# Designing a nanobody against an acidic helix-and-loop patch

Carboxylates and exposed backbone are awkward things to bind. Both are comfortable in water, so a binder that covers them has to replace the hydrogen bonds it displaces. That is the problem on this four-helix bundle protein from Campylobacterales (possibly one domain of a larger protein), where acidic helical surface runs into a short loop.

Target sequence: MGVSKEENSKRLRYIRLLGRFISGIIAWLSKADHPTKEQYDQKVDMNFRFLEKNEAVKLYKDEYTELEALGQKILDFRAGDETIETIKEELFYAQNQLEKRINARRYKKSKHDNHANDGW

Starting nanobody: DVQLQESGGGLVQAGGSLRLSCAASGSVDDFSKMGWWRQAPGKEREFVARITSGGTKKLADSVKGRFTISIDSAENTLALQMNRLKPEDTAVYYCFAVNSYTYWGQGTQVTVSS

The two are predicted to dock like this:
Amino acid sequence: MGVSKEENSKRLRYIRLLGRFISGIIAWLSKADHPTKEQYDQKVDMNFRFLEKNEAVKLYKDEYTELEALGQKILDFRAGDETIETIKEELFYAQNQLEKRINARRYKKSKHDNHANDGW
Amino acid sequence: DVQLQESGGGLVQAGGSLRLSCAASGSVDDFSKMGWWRQAPGKEREFVARITSGGTKKLADSVKGRFTISIDSAENTLALQMNRLKPEDTAVYYCFAVNSYTYWGQGTQVTVSS
């Protein structure tokens, strides 16, 4: 139930590393010149193997988060029949929805914290 | 580490049938999906079929109605039943399986003569 300062720090590191994995794949998709499905599969496998070696990822893998769901979607597109265009559309949409959810949470927190004097 | 081994390829006349099998060193029930891709000489890889852990199947339009994908948990294999084969089905067929990683077999040759 309670989380130690050290354990909370490890969870935050996990979240950050997973986030970098996701954003790295999406950025690569945005910048690559006519990427192939083989290149996608290889890119994801390589970056995921590197990520999975990290101790924080090993400790917190399989915990539910919205970020893990997006990461799993990236993994699930490997060997699939989706075109690169479809993959880009779905991942960009999912990333945008996650950003909207995060921004909404920050807005609620900001409004709550500055309850008496929020002058937007 | 998972290893996949295809079998069942060979030479068959057009209109004939073949059944491909893919044996996995791990349990076939532990993958989120398994399936088949193929590659004809000088062509890019082409999706053939996949089945998810929930039992949902998808087949390429070019093989719908002729090919059937299934998992045999008792034999611990993935199968591809190929009926009414056409020369255009000639290719190396590769099995794949996905969990945290993507695994590929070495391929089995299917040749359909006219």

All structures and binding changes here come from a computational model, and none has been measured. Numbering is sequential along each chain and follows no antibody scheme. Every replacement is in the nanobody and is judged against the working design, meaning the best so far. At first that is the starting sequence, which the model cannot place reliably on the target.

## The tip of CDR3

The predicted effect of Tyr101Arg + Thr102Lys on binding, judged against the starting design, is a reduction. Neither version settles into a trustworthy pose, so there are no contacts to explain why. Adding positive charge near an acidic surface is apparently not enough in itself.

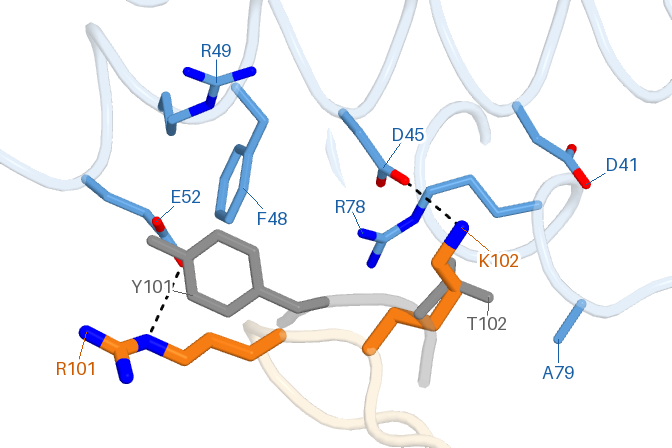
Tyr101Arg + Thr102Lys near the target's Asp45, Phe48, Glu52 and Arg78, with old side chains gray, new ones orange and target residues blue. Only one of the repeated predictions is pictured each time, with dashes for its possible hydrogen bonds; only those that persist from model to model count as bonds in the text.

For Ser100Lys + Tyr101Arg, modelled binding is stronger than that of the starting design, and this becomes the working design. A defined pose appears. Lys100 lies against the target's Phe48 and hydrogen-bonds through its backbone to the target's Arg78, while Arg101 forms a salt bridge with the target's Glu52. Lysine's methylene chain can cover an aromatic ring while its charge stays wet, though this design cannot divide the credit between the two replacements.

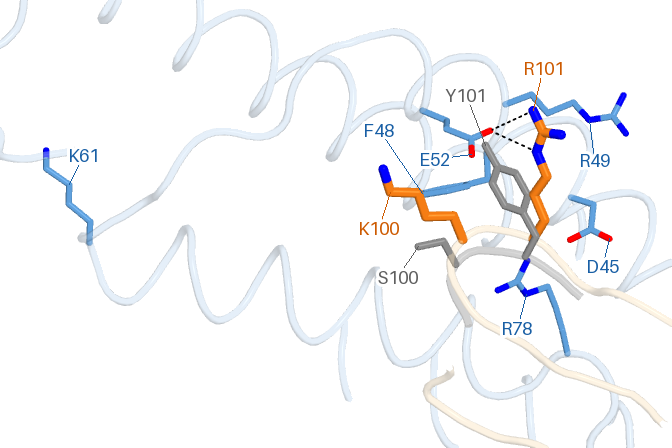
Ser100Lys + Tyr101Arg with the target's Phe48, Glu52 and Arg78.

The Thr102Asn variant is expected to bind far more weakly than the working design. Thr102 only brushes the target's Asp45, Arg78 and Ala79, yet with asparagine the pose becomes uncertain. Such light contacts do not explain the loss; perhaps the branched threonine helps hold CDR3 in shape.

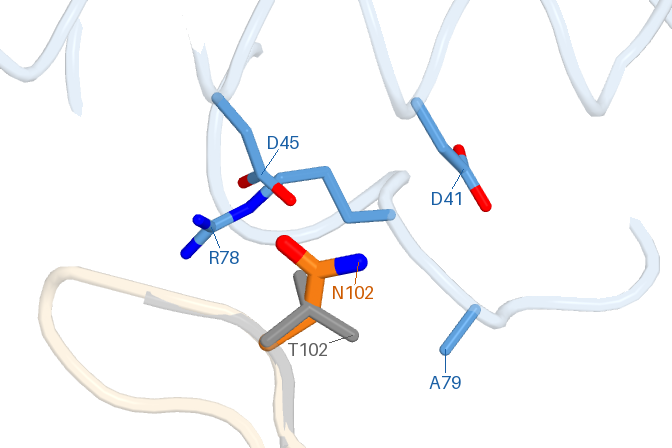
Thr102Asn laid onto the earlier design's pose, near the target's Asp45, Arg78 and Ala79.

## CDR1 and CDR3 around the target's loop and Phe48

After Lys33Asp, predicted affinity is much lower. Lys33, in CDR1, donates hydrogen bonds to the backbone of the target's Asp76 and Arg78, and the variant has no dependable pose. Aspartate is shorter and cannot donate to carbonyl oxygens, and it probably also suffers from bringing negative charge to an acidic patch.

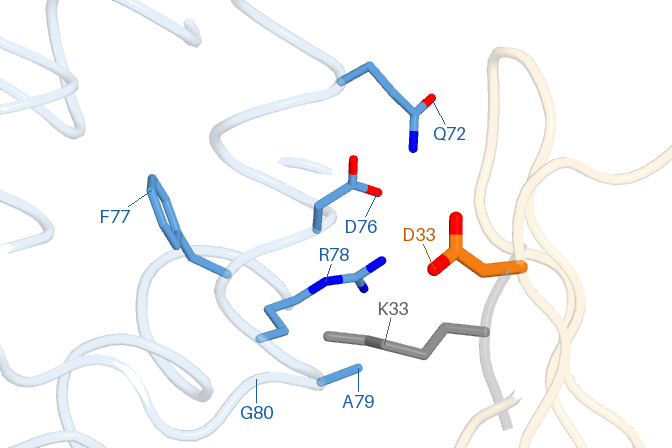
Lys33Asp beside the target's Asp76, Arg78 and Gly80.

With Phe96Arg, the modelled interaction is badly undermined. Phe96, at the base of CDR3, rests on the target's Ala79, and with arginine the model no longer finds a clear placement. An alanine methyl offers nothing to a charged group, so this spot likely needs nonpolar cover.

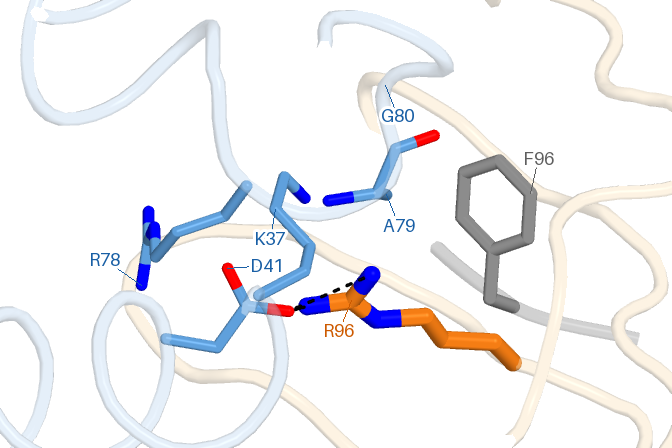
Phe96Arg near the target's Arg78, Ala79 and Gly80.

The computed effect of Lys100Trp + Thr102Gly is a large reduction in binding. The pose that held Lys100 against the target's Phe48 can no longer be trusted. Tryptophan may be too bulky and glycine may loosen the loop, but either could be responsible.

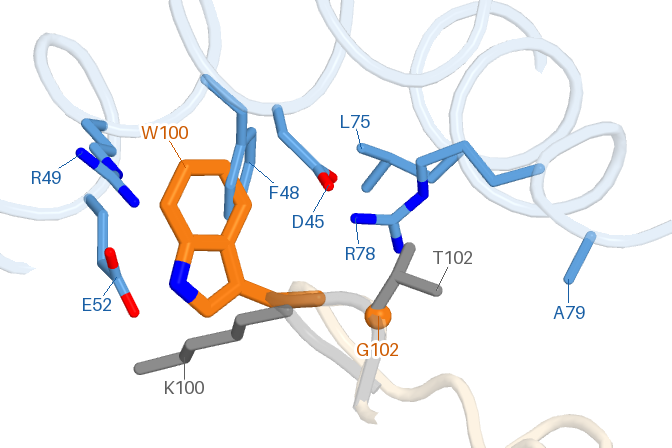
Lys100Trp + Thr102Gly laid onto the earlier design's pose, near the target's Phe48, Glu52 and Arg78.

Taking Lys100Leu alone, predicted binding is weaker than that of the working design. Leucine is a natural partner for a ring like the target's Phe48, yet no reliable pose results. That suggests lysine supplies more than a greasy surface, perhaps its reach or its charge.

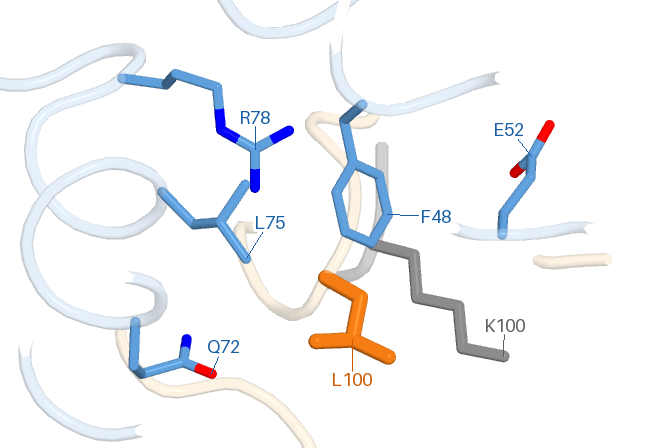
Lys100Leu with the target's Phe48, Glu52 and Leu75.

The Asn99Gly + Thr102Asn variant should, by the model, bind far more weakly than the working design. Asn99 uses its backbone to hydrogen-bond to the target's Arg78. Glycine could do that in principle, but the placement turns doubtful. Since Thr102Asn already does comparable damage alone, this says little about glycine.

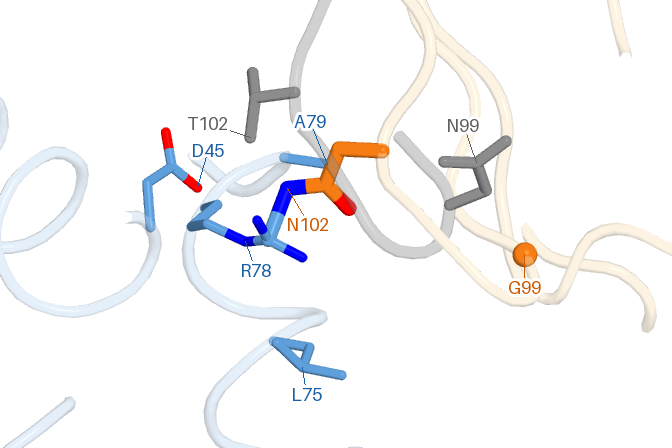
Asn99Gly + Thr102Asn near the target's Asp45, Leu75, Arg78 and Ala79.

After Ser32Trp + Thr102Asn, expected affinity drops sharply. Ser32 just grazes the target's Asp76, and the variant yields no credible pose in which to look for new contacts. Tryptophan does not rescue Thr102Asn, but its own effect is hidden.

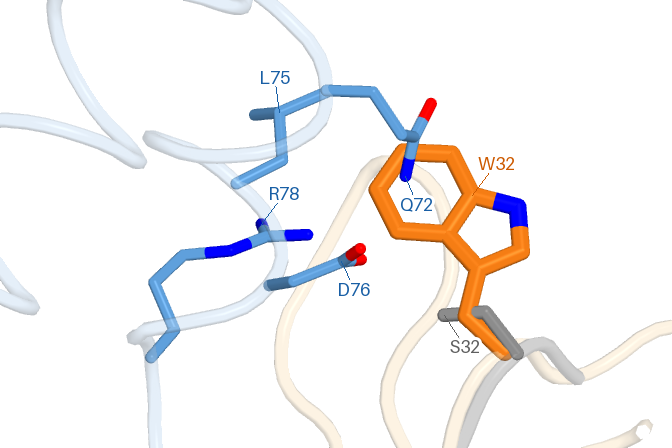
Ser32Trp laid onto the earlier design's pose, near the target's Gln72, Leu75 and Asp76.

Val98Phe greatly weakens the predicted interaction. Val98 sits in light contact with the target's Leu75, Arg78 and Ala79, which might look like a gap worth filling. With phenylalanine, however, the pose is unresolved. The ring is probably too large for a space so close to the target's loop.

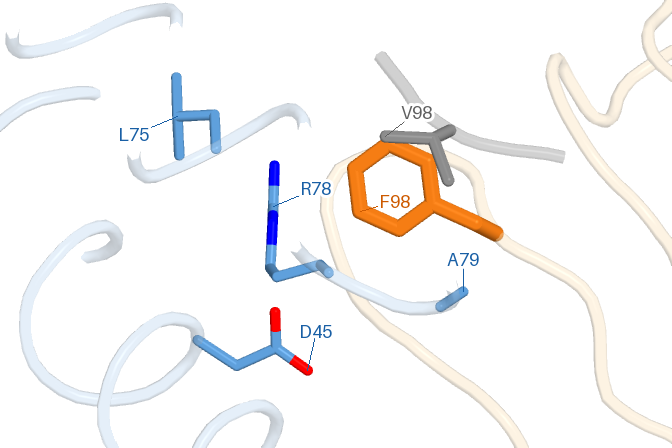
Val98Phe beside the target's Leu75, Arg78 and Ala79.

The effect of Lys100Asn on modelled binding is a reduction. Asparagine is polar, but short and neutral, and it has little hydrocarbon to lay on the target's Phe48 as lysine does. The model cannot place this variant with assurance, so polarity alone seems no substitute.

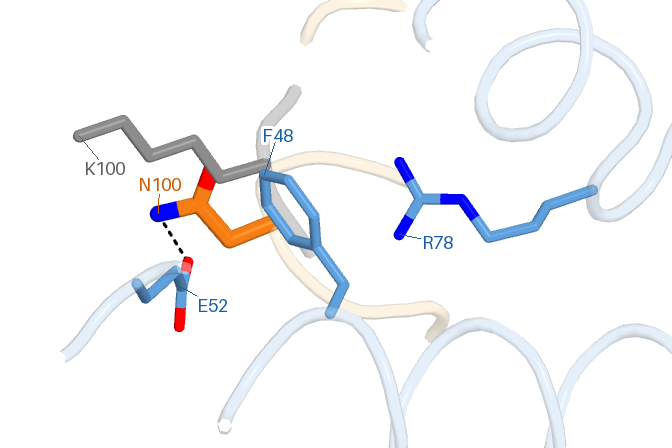
Lys100Asn with the target's Phe48, Glu52 and Arg78.

For Ser32His + Lys100Tyr, computed binding is far weaker than that of the working design. Ser32's faint contact with the target's Asp76 and Lys100's contact with its Phe48 give way to an uncertain complex. The result fits the other losses at position 100, although histidine may contribute.

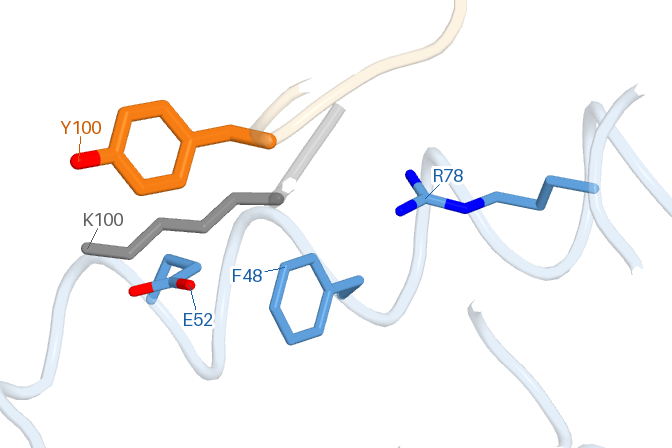
Lys100Tyr near the target's Phe48, Glu52 and Arg78.

The Ser32Thr + Thr102Ser variant is predicted to bind much more weakly than the working design. One position gains a methyl group and the other loses one, both at the fringe of the interface, yet the pose becomes unreliable. The contacts do not account for this, and the two effects cannot be separated.

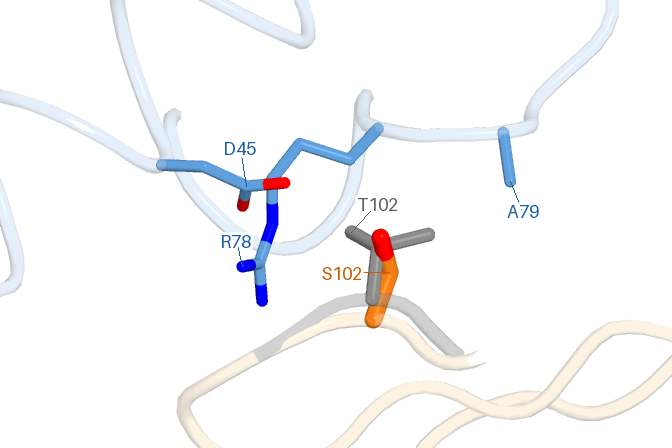
Thr102Ser laid onto the earlier design's pose, near the target's Asp45, Arg78 and Ala79.

## Salt bridges and backbone hydrogen bonds at the helix ends

After Arg101Lys, modelled affinity is lower. The charge is unchanged, but the pose containing Arg101's salt bridge to the target's Glu52 is no longer secure. Arginine reaches farther and can offer a carboxylate two hydrogen bonds at once, so geometry probably matters along with charge.

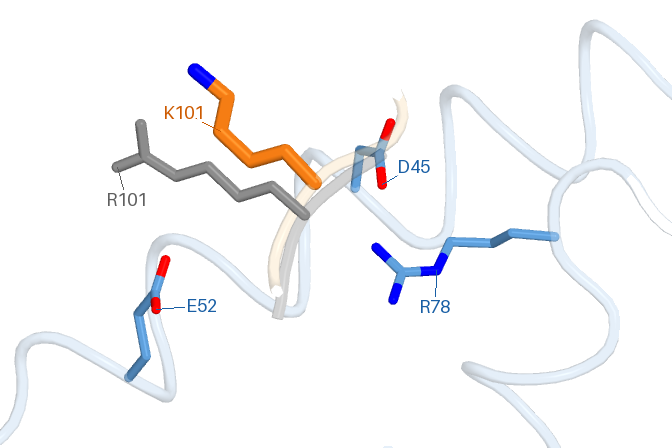
Arg101Lys with the target's Asp45, Glu52 and Arg78.

With Lys33Ile + Asn99Gly, the computed interaction is severely undermined, and no convincing pose remains. Isoleucine cannot make Lys33's hydrogen bonds to the backbone of the target's Asp76 and Arg78. Glycine may also loosen the stretch of CDR3 that bonds to that arginine. Neither replacement is isolated here.

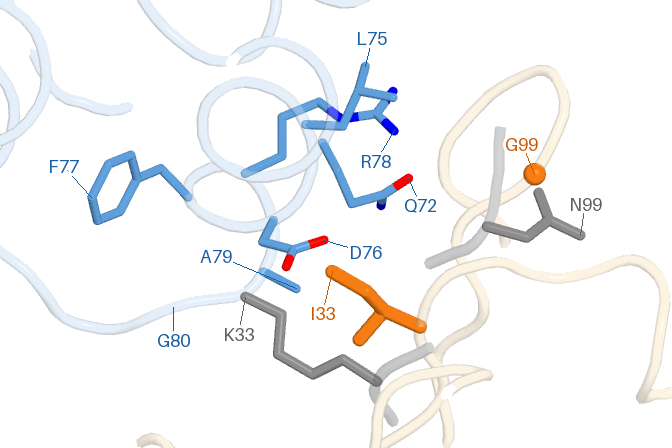
Lys33Ile + Asn99Gly near the target's Leu75, Asp76, Arg78 and Ala79.

The predicted effect of Lys33Arg is a large improvement, and it joins Lys100 and Arg101 in the working design. Arg33 keeps the hydrogen bond to the backbone of the target's Asp76, gives up the one to Arg78, and gains a salt bridge with the target's Glu82. Next door, the binder's Ser32 now sits against the target's Gln72 and hydrogen-bonds to both it and Asp76. The broad guanidinium seems able to serve a carbonyl and a carboxylate together. A need for a long, positive donor would also explain the aspartate and isoleucine results.

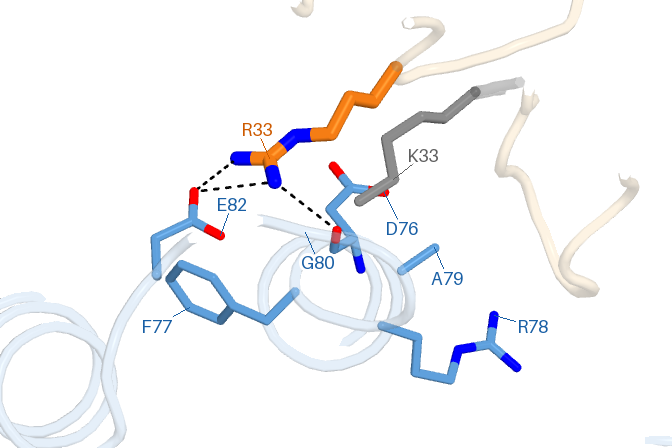
Lys33Arg with the target's Asp76, Arg78 and Glu82.

For Asn99Gln, modelled binding is far weaker than that of the new working design. The pose survives, so we can see what shifts. Asn99's backbone bonds to the target's Gln72 and Arg78, whereas Gln99 keeps only the bond to Gln72. The binder's Thr102 picks up a hydrogen bond to Arg78, but its Ser32 loses hold of Gln72 and its framework Trp37 comes off the target's Asp81. One extra methylene appears to nudge the whole interface out of register.

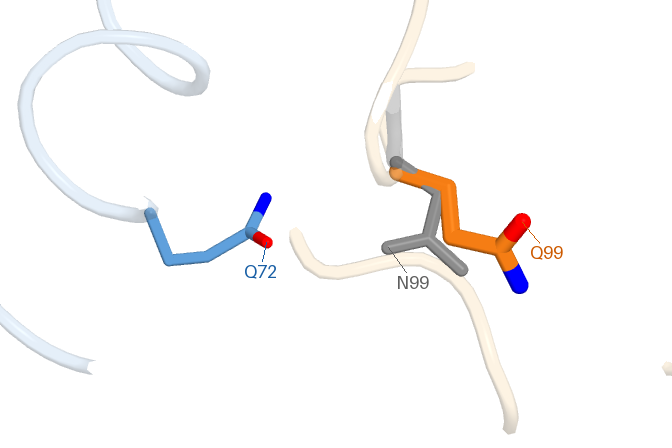
Asn99Gln beside the target's Gln72.

The Lys100Ser variant is expected to bind far more weakly than the working design. It restores the starting residue, removing the chain that covers the target's Phe48, and the pose becomes doubtful even with Arg33 and Arg101 present. This isolates Lys100 as a contributor in its own right.

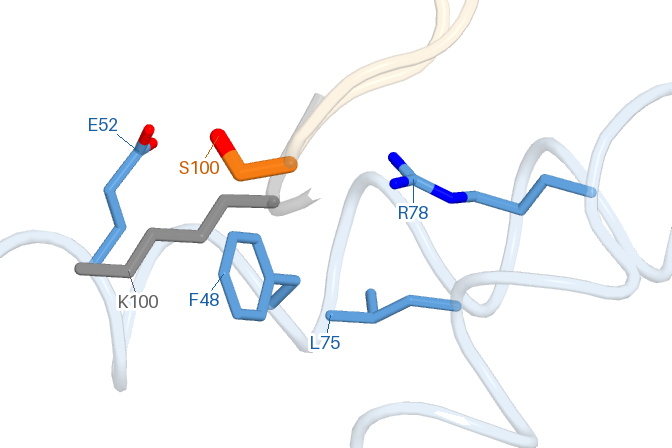
Lys100Ser with the target's Phe48, Glu52 and Arg78.

After Val98Asn, predicted affinity is higher, and the replacement is kept. Val98 makes only glancing contact with the target's Gln72, Leu75, Asp76 and Arg78. Asn98 hydrogen-bonds to the backbone of the target's Asp76 and Arg78, while the binder's Asn99 loses its backbone bond to Gln72. Read alongside Val98Phe, this suggests a tight, polar space, where a small amide can satisfy backbone groups that hydrocarbon cannot.

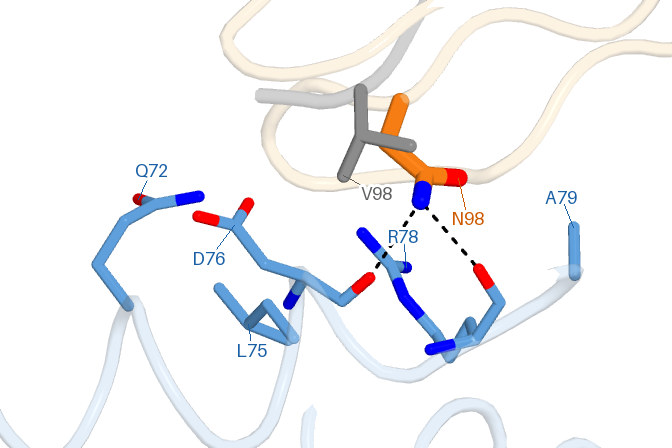
Val98Asn with the target's Gln72, Leu75, Asp76 and Arg78.

## The whole interface

The best design overall is Lys33Arg + Val98Asn + Ser100Lys + Tyr101Arg. It is predicted to bind far better than the start, although the modelled interface is only moderately certain.

Final sequence: DVQLQESGGGLVQAGGSLRLSCAASGSVDDFSRMGWWRQAPGKEREFVARITSGGTKKLADSVKGRFTISIDSAENTLALQMNRLKPEDTAVYYCFANNKRTYWGQGTQVTVSS

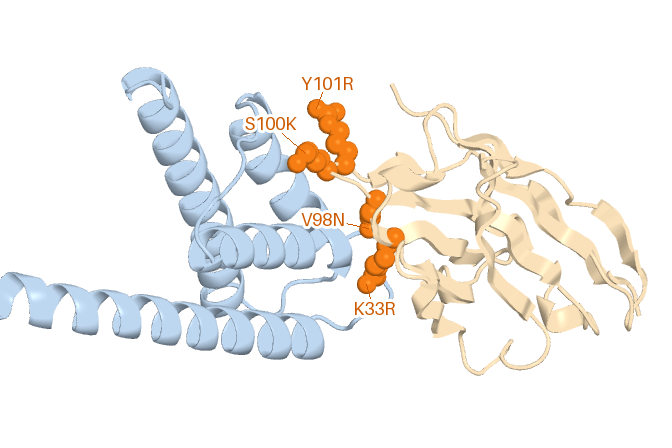
The final complex, with the target pale blue, the binder pale orange and side chains that differ from the start shown as orange spheres.

The predictions favor a binder that grips the target from Asp76 to Glu82 with well-placed hydrogen-bond donors. That means arginine at binder position 33, spanning the target's Asp76 backbone and Glu82, and a compact asparagine at 98. They also favor keeping Asn99, whose backbone meets the target's Arg78, and Ser32, which bonds to the target's Gln72 and Asp76. At the CDR3 tip, the preference is for lysine at 100 over the target's Phe48 and arginine at 101 facing its Glu52.

The target's Ala79 calls for nonpolar cover, supplied by the binder's Phe96, Trp37 and Trp104. Unchanged residues complete the modelled interface. The binder's Arg45 pairs with the target's Glu38, its Arg50 with Asp81 and Glu82, and its Lys58 with Asp81, which also rests against the binder's Phe47. Of these supporting residues, only Phe96 is tested by a replacement.

The predictions argue against an acid at 33, arginine at 96, a large ring at 98, a longer amide at 99, and trading Lys100 or Arg101 for any of the alternatives tried. Thr102 is best left alone too, since every design that changes it fares worse. Positive charge appears to pay on this acidic site only where the side chain's length and shape suit the target groups around it.